# Reading a minibinder's interface with a peptidase M24 protein

The target is a peptidase M24 domain-containing protein from Planctomycetota, possibly just one domain of it.

Target sequence: MRDFGGHGTAFEPIVGVGPTAALPHAHAGSRRLSEHPVLLVDWGAVSGQGYRSDLTRVFITGKPTKQIEKVYKTVLMAQQAAIAAIRPGALCSDVDRIARSLIADAGFGRFFGHGLGHGFGLEIHESLRMSPLSQQVFEPGMVITVEPGIYLPEKFGVRIEDDVLVTPTGCEVLTSVPREFEQSIVGVLA

Starting 64-residue minibinder: MTKEEVDRLLGASQENLVEFVRLTYDLTVDEVARKVREARRRGRTNPPAMIAVIREQIAEARRQ

Folding the sequences together gives this model.
Amino acid sequence: MRDFGGHGTAFEPIVGVGPTAALPHAHAGSRRLSEHPVLLVDWGAVSGQGYRSDLTRVFITGKPTKQIEKVYKTVLMAQQAAIAAIRPGALCSDVDRIARSLIADAGFGRFFGHGLGHGFGLEIHESLRMSPLSQQVFEPGMVITVEPGIYLPEKFGVRIEDDVLVTPTGCEVLTSVPREFEQSIVGVLA
Amino acid sequence: MTKEEVDRLLGASQENLVEFVRLTYDLTVDEVARKVREARRRGRTNPPAMIAVIREQIAEARRQ
């Protein structure tokens, strides 16, 4: 049996809570997941044949502040707008600009310090990149991440990441976990 | 690559992620990392299998 399930895969969840969620790649520490209401879970896997998939979600495990809600909804809105713009022939920098402008218009522009997403493959750094200066265009069959984020130093961070497939007429979101703020609120009491 | 293939690879669903959060909520980040590494050492390489091992580890610790 050789499919995408289980055998030969590497699964490495990365968690960040509160201030450590403000660091795009932070993962270790003595902080309890219950210490801050913002919990970021990066959920990635690579099959034995090198096929990759990535998913990032933020869960709200306590009472969110107004700033948490605003940041979350801004990231989601930016992601949705970017996904809606992905189609064959669209310029990668234009799609990055759509998300980046929405984040900047909300007042968080300096807190989104990475590209919007990238293509999948064994040589991920040599594949398609959605960034402010990219001259690449989308082509049907490409699989890419769309992962806007806002990271407030010493407070918290939000990144929402999905994989999309570029189709002949647009794109299809391949990852199916709900993204709405209300669905991110998790009751942790038994 | 289809949605079904991605779902199978990640094993990610709202239910699985929420269960992961609920199981690990009272742990430190380091404790979560250790449980993930232990589940991987036992050959559990997808989220449902890993979640099952973590649930078992937590239940065992509470009995002791």
């Amino acid at each position: 049996m050789r499919d995408f399930g289980g055998h030969g895969t590497a699964f490495e969840p990365i968690v960040g809570v509160g201030p450590t969620a403000a660091l795009p790649h932070a993962h270790a520490g003595s902080r309890r997941l219950s210490e801050h209401p913002v919990l970021l879970v990066d959920w990635g896997a690579v099959s034995g044949q090198g096929y990759r998939s990535d998913l990032t979600r933020v869960f709200i495990t306590g009472k969110p502040t107004k700033q948490i809600e605003k940041v979350y909804k801004t990231v989601l809105m930016a992601q949705q707008a970017a996904i809606a713009a992905i189609r064959p022939g669209a310029l990668c920098s234009d799609v990055d600009r759509i998300a980046r402008s929405l984040i900047a218009d909300a007042g968080f522009g300096r807190f989104f310090g990475h590209g919007l997403g990238h293509g999948f493959g064994l040589e991920i750094h040599e594949s398609l990149r959605m960034s402010p200066l990219s001259q690449q265009v989308f082509e049907p069959g490409m699989v890419i991440t769309v992962e806007p984020g806002i990271y407030l130093p010493e407070k918290f961070g939000v990144r929402i990441e999905d994989d999309v497939l570029v189709t002949p007429t647009g794109c299809e979101v391949l990852t199916s976990v709900p993204r709405e703020f209300e669905q991110s609120i998790v009751g942790v009491l038994a | 690559m289809t949605k079904e293939e991605v779902d199978r690879l990640l094993g990610a669903s709202q239910e699985n992620l929420v269960e992961f959060v609920r199981l690990t909520y009272d742990l430190t980040v380091d404790e979560v990392a250790r449980k993930v590494r232990e589940a991987r050492r036992r050959g559990r390489t997808n989220p449902p299998a890993m979640i099952a091992v973590i649930r078992e580890q937590i239940a065992e610790a509470r009995r002791q």

The binder has four helices. The first lies against target Y51, S53 and L174, while the second covers hydrophobic strand residues, including target V15, L39, W43 and F59. The following loop and third helix run along target residues 28 to 34, and the fourth helix reaches target W43.

Every structure and outcome here is a computed prediction, not a laboratory measurement. Each variant is compared with the working design, the best so far. Residues belong to the binder unless marked as the target's.

## 1. Positions 21 and 26

What happens with V to P at position 21 and D to E at position 26? The pair is predicted to impair binding severely, leaving no reliable pose. V21 normally rests on target L39 and F59, and D26 makes a backbone hydrogen bond with target R32. Proline plausibly disrupts the second helix, though E26 may contribute.

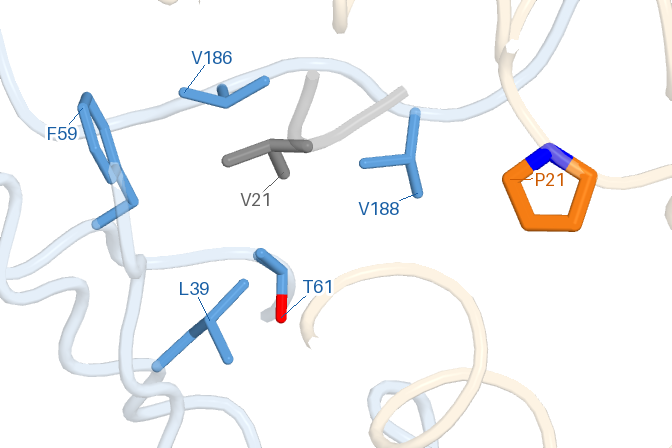
V to P at position 21, overlaid on the earlier pose near target L39 and F59, with the old side chain gray, the new orange and target residues blue. Each close-up shows one of several predicted models, with close polar atoms joined by dashes; the text counts only contacts that most of the models share.

## 2. Positions 10, 24 and 29

How about L to V at position 10, T to V at position 24 and V to L at position 29? This is a better predicted binder and becomes the working design. V24 settles against target L33, which threonine only grazed. L29 keeps target V15 and adds target V17, T20 and L33, while V10 retreats from target S53. Fuller hydrophobic packing around target L33 may explain the gain, but no replacement is isolated.

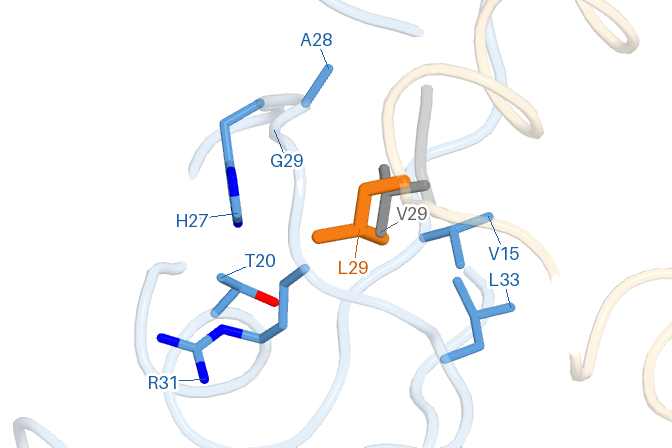
V to L at position 29, among target V15, T20, A28 and L33.

## 3. Positions 25 and 31

Are Y to F at position 25 and E to D at position 31 tolerated? The variant is expected to be a much weaker binder, with no dependable placement. In the working design, Y25 lies against target S34, T61 and V188, and E31 only brushes target R32. Those contacts do not explain why such conservative replacements cost so much.

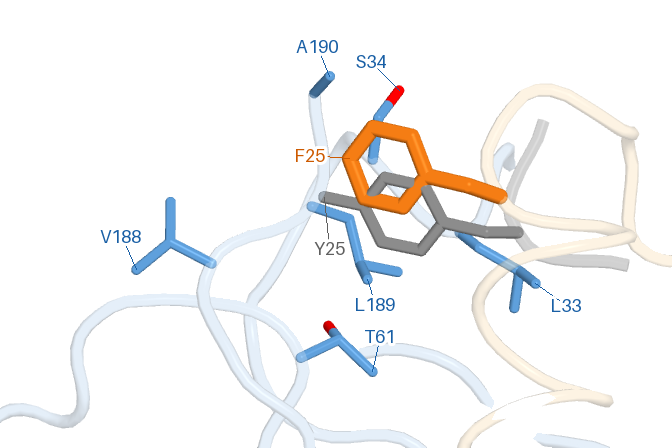
Y to F at position 25, near target S34, T61 and V188.

## 4. Positions 25 and 47

What follows from Y to A at position 25 and P to L at position 47? Together they are predicted to be neutral, so neither is kept. A25 loses target T61 but retains target V188 and the backbone pairing with target S34, suggesting that the ring is dispensable. L47 meets target W43 as proline does, though L17 and F20 lose that contact.

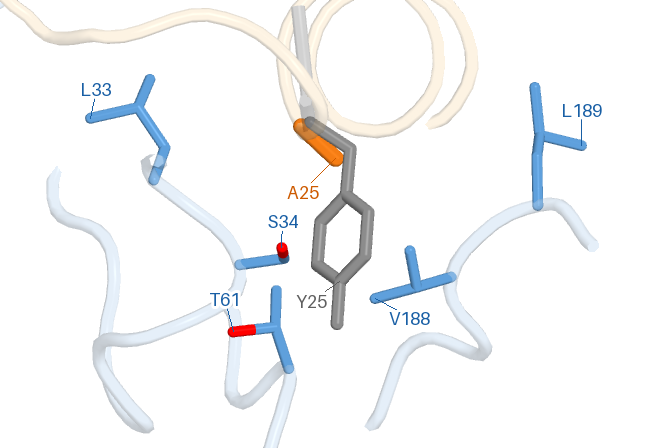
Y to A at position 25, beside target L33, S34 and V188.

## 5. Positions 9 and 32

What do L to F at position 9 and V to F at position 32 bring? Predicted binding is essentially unchanged, and the working design stands. F9 spreads beyond target S47 and Y51 to target F4, R52 and S53, while F32 trades target L33 for target P13 and V15. Meanwhile F20 and L29 lose target V15, so gains and losses may cancel.

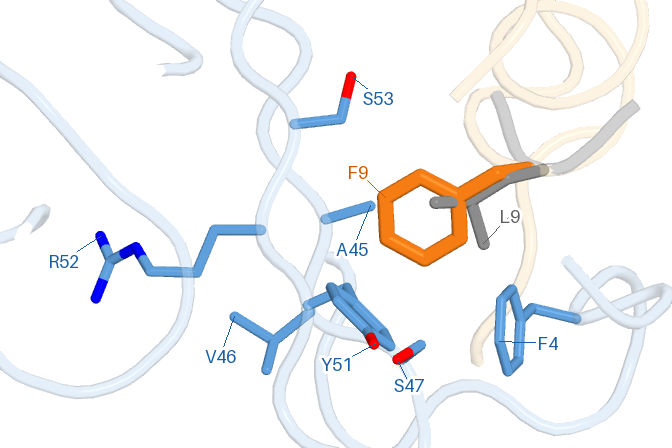
L to F at position 9, with target F4, S47, Y51 and S53.

## 6. Positions 20 and 47

How does the binder take F to Y at position 20 and P to Y at position 47? The combination is predicted to be highly deleterious and yields no trustworthy complex. F20 ordinarily sits among target V15, V41 and W43, and P47 also touches that tryptophan. A hydroxyl in this oily patch, extra bulk beside it, or both could be responsible.

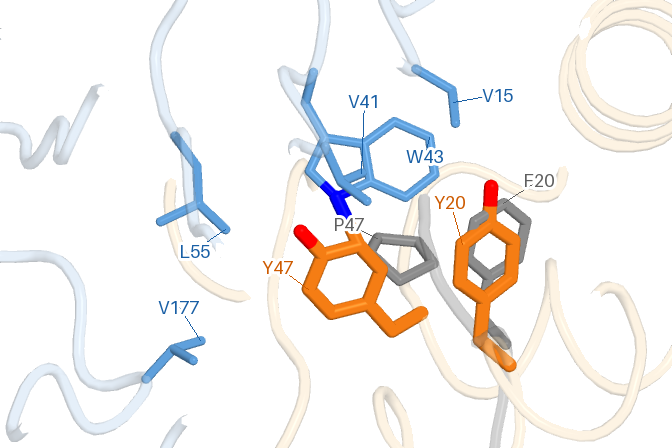
F to Y at position 20 and P to Y at position 47, around target V15, V41 and W43.

## 7. Positions 7, 13 and 27

What comes of D to E at position 7, S to Y at position 13 and L to H at position 27? These are expected to hurt greatly, and the pose becomes uncertain. Beforehand, D7 hydrogen-bonds to target S176, S13 skims target V177, and L27 pairs backbones with target L33. Tyrosine may crowd the junction between helices, but the causes cannot be separated.

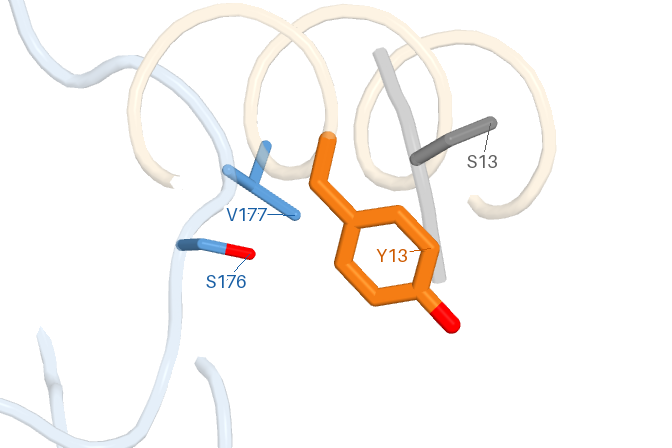
S to Y at position 13, overlaid on the earlier pose near target S176 and V177.

## 8. Positions 25 and 27

Where do Y to D at position 25 and L to Q at position 27 lead? The result is a far poorer predicted binder with no credible pose. Y25 and L27 normally pair backbones with target S34 and L33, respectively. Polar side chains might unsettle this stretch, although backbone contacts alone cannot show why.

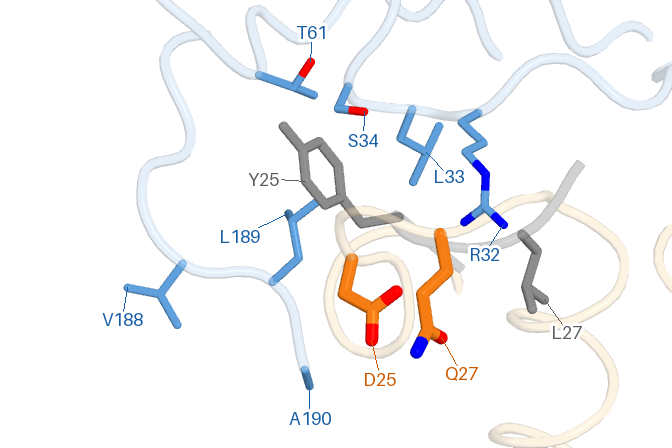
Y to D at position 25 and L to Q at position 27, alongside target R32, L33 and S34.

## 9. Positions 14 and 25

What is the effect of Q to R at position 14 and Y to R at position 25? They are predicted to impair binding and are dropped. R14 preserves glutamine's contacts with target P178 and Q183. R25 gains a hydrogen bond to target T61's backbone but loses target V188, and R22 releases target G187. The new bond may not repay those losses.

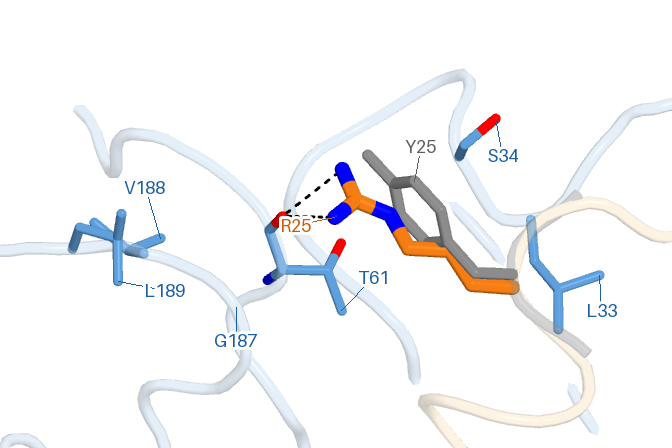
Y to R at position 25, near target T61, G187 and V188.

## 10. Positions 10 and 47

What about V to L at position 10 with P to L at position 47? The pair is expected to help, and both replacements enter the working design. Restored L10 reaches target W43, G44 and S53, where valine hardly made contact. L47 stays on target W43. Since L47 appeared in neutral variant 4, leucine's longer reach at position 10 is a plausible, unproven explanation.

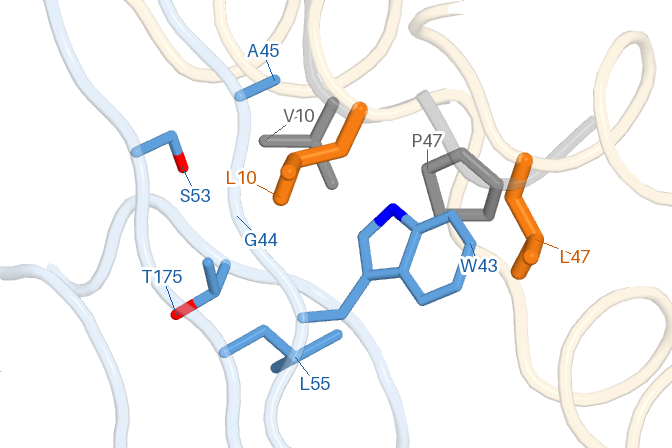
V to L at position 10 and P to L at position 47, by target W43, G44 and S53.

## 11. Positions 1 and 45

How do M to Y at position 1 and T to M at position 45 fare? This variant is expected to be a weaker binder. Y1 extends beyond target Y51 to target R52, G121, V143 and L174, while M45, like threonine, scarcely meets the target. F20 loses target V41, and R40 loses target E12. Added contact at the chain's end may not compensate.

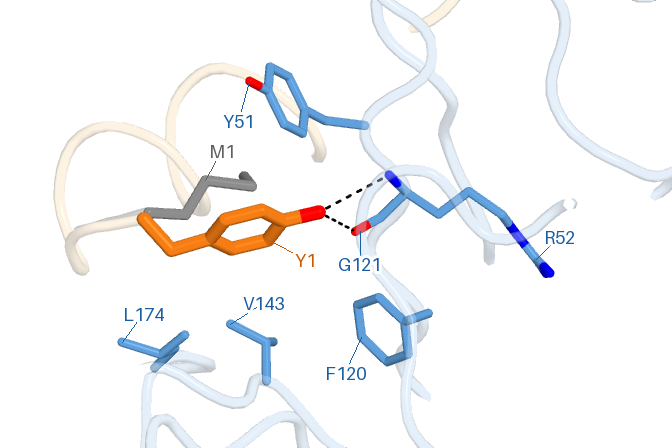
M to Y at position 1, with target Y51, R52, V143 and L174.

## 12. Positions 10 and 47

What results from L to W at position 10 and L to W at position 47? A large drop in binding is predicted. W10 hydrogen-bonds to target S53 but gives up target W43 and G44, while W47 still touches target W43. The binder shifts, suggesting that these neighboring sites cannot accommodate both bulky rings.

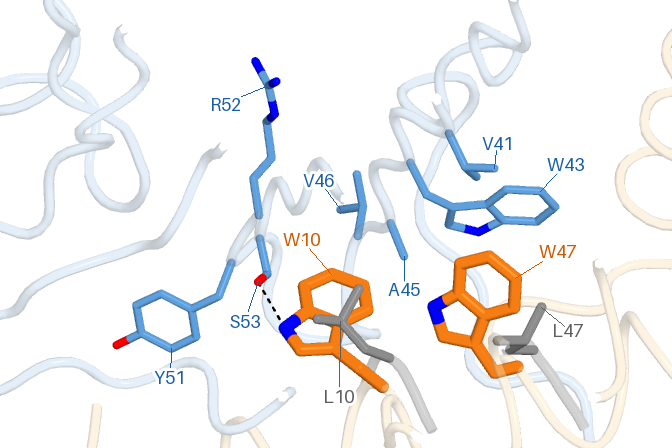
L to W at positions 10 and 47, near target W43, A45 and S53.

## 13. Positions 33 and 47

What happens after A to K at position 33 and L to R at position 47? They are predicted to be strongly deleterious. K33 loses alanine's faint contact with target A28, and R47 only grazes target W43. The binder moves, and L29 loses target T20 and G29. Long, charged side chains may suit one or both sites poorly.

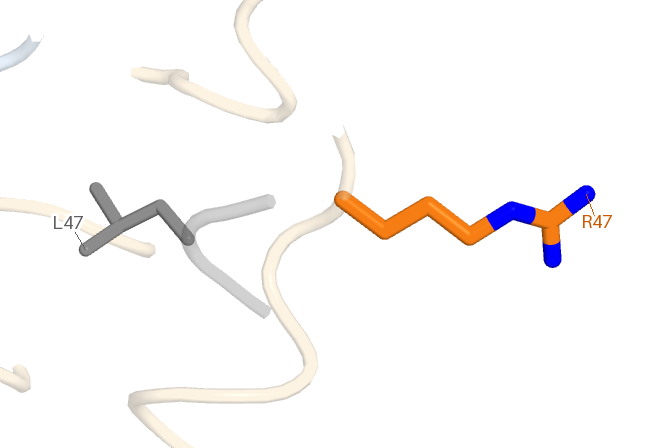
L to R at position 47, with the old binder overlaid on the new pose and no target residue near enough to draw.

## 14. Positions 35 and 50

How does the design respond to K to Y at position 35 and M to A at position 50? The pair is predicted to improve binding and is carried forward. Position 35 makes no lasting target contact either way, and A50 touches target W43 as methionine did. V32 gains target V15, while V36 and the T45 backbone gain target W43. The benefit seems indirect, perhaps because a smaller residue lets its neighbors approach.

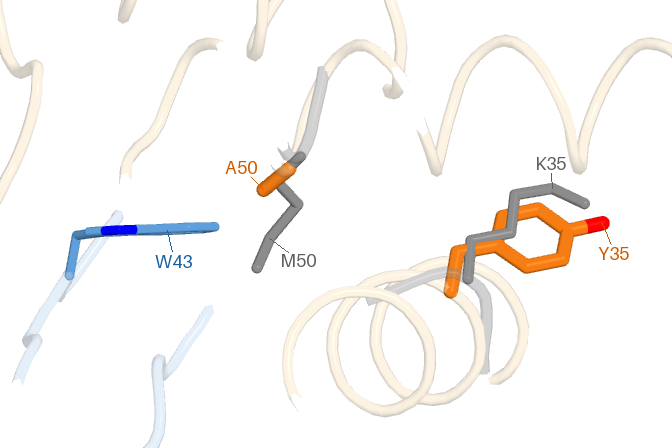
K to Y at position 35 and M to A at position 50, with target W43.

## 15. Positions 24, 29 and 47

What follows V to T at position 24, L to F at position 29 and L to A at position 47? Much weaker binding is expected, and no convincing pose emerges. The replacements disturb V24 on target L33, L29 between target V15 and L33, and L47 on target W43. Threonine was tolerated in the starting design, so crowding by F29 or lost packing at position 47 seems likelier.

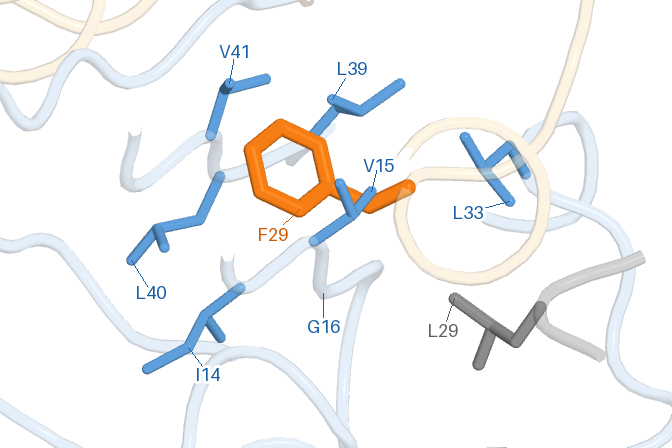
L to F at position 29, overlaid on the earlier pose near target V15, L33 and V41.

## 16. Positions 16 and 25

What do N to S at position 16 and Y to A at position 25 change? They are predicted to be neutral and are not adopted. Neither residue at position 16 engages the target steadily. A25 sheds packing against target L33 and T61 but keeps target V188 and backbone pairing with target S34, again suggesting that the ring is optional.

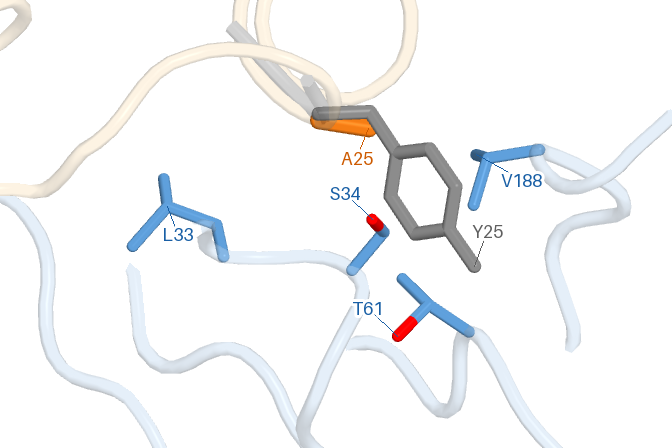
Y to A at position 25, with target L33, S34, T61 and V188.

## The resulting design

Variant 14 is the best overall, a far better predicted binder than the start, with a confidently modelled interface. It differs by carrying V24, L29, Y35, L47 and A50.

Final sequence: MTKEEVDRLLGASQENLVEFVRLVYDLTLDEVARYVREARRRGRTNLPAAIAVIREQIAEARRQ

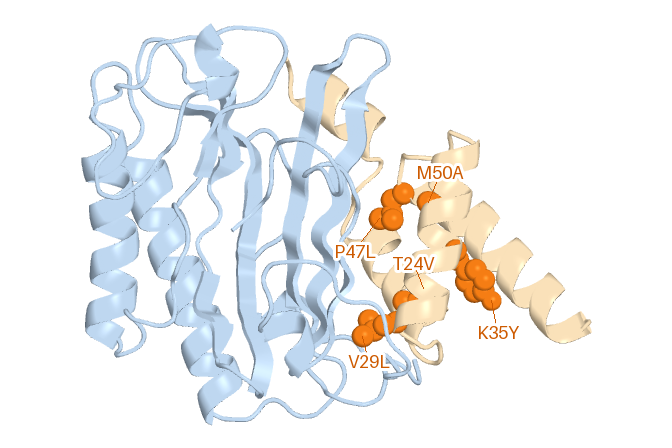
The final complex, with the target pale blue, the binder pale orange and side chains differing from the start as orange spheres.

## What the predictions favor

The predictions favor a closely fitted hydrophobic interface. L17, F20 and V21 cover target V15, L39, V41, W43 and F59, while V24 and L29 flank target L33. Leucine suits position 10 by target S53, and L47 and the small A50 suit target W43.

Polar contacts frame this packing. D7 bonds to target S176, and positions 25 to 30 make backbone hydrogen bonds along target residues 29 to 34. Position 25 accepts tyrosine or alanine, whereas variants with phenylalanine, aspartate or arginine there rank lower.

The predictions disfavor combinations containing proline at position 21, tyrosine at 20, polar residues at 27, phenylalanine at 29, tryptophan at 10, or large aromatics, arginine or alanine at 47. Because replacements always come in groups, these cautions about single positions remain inferences.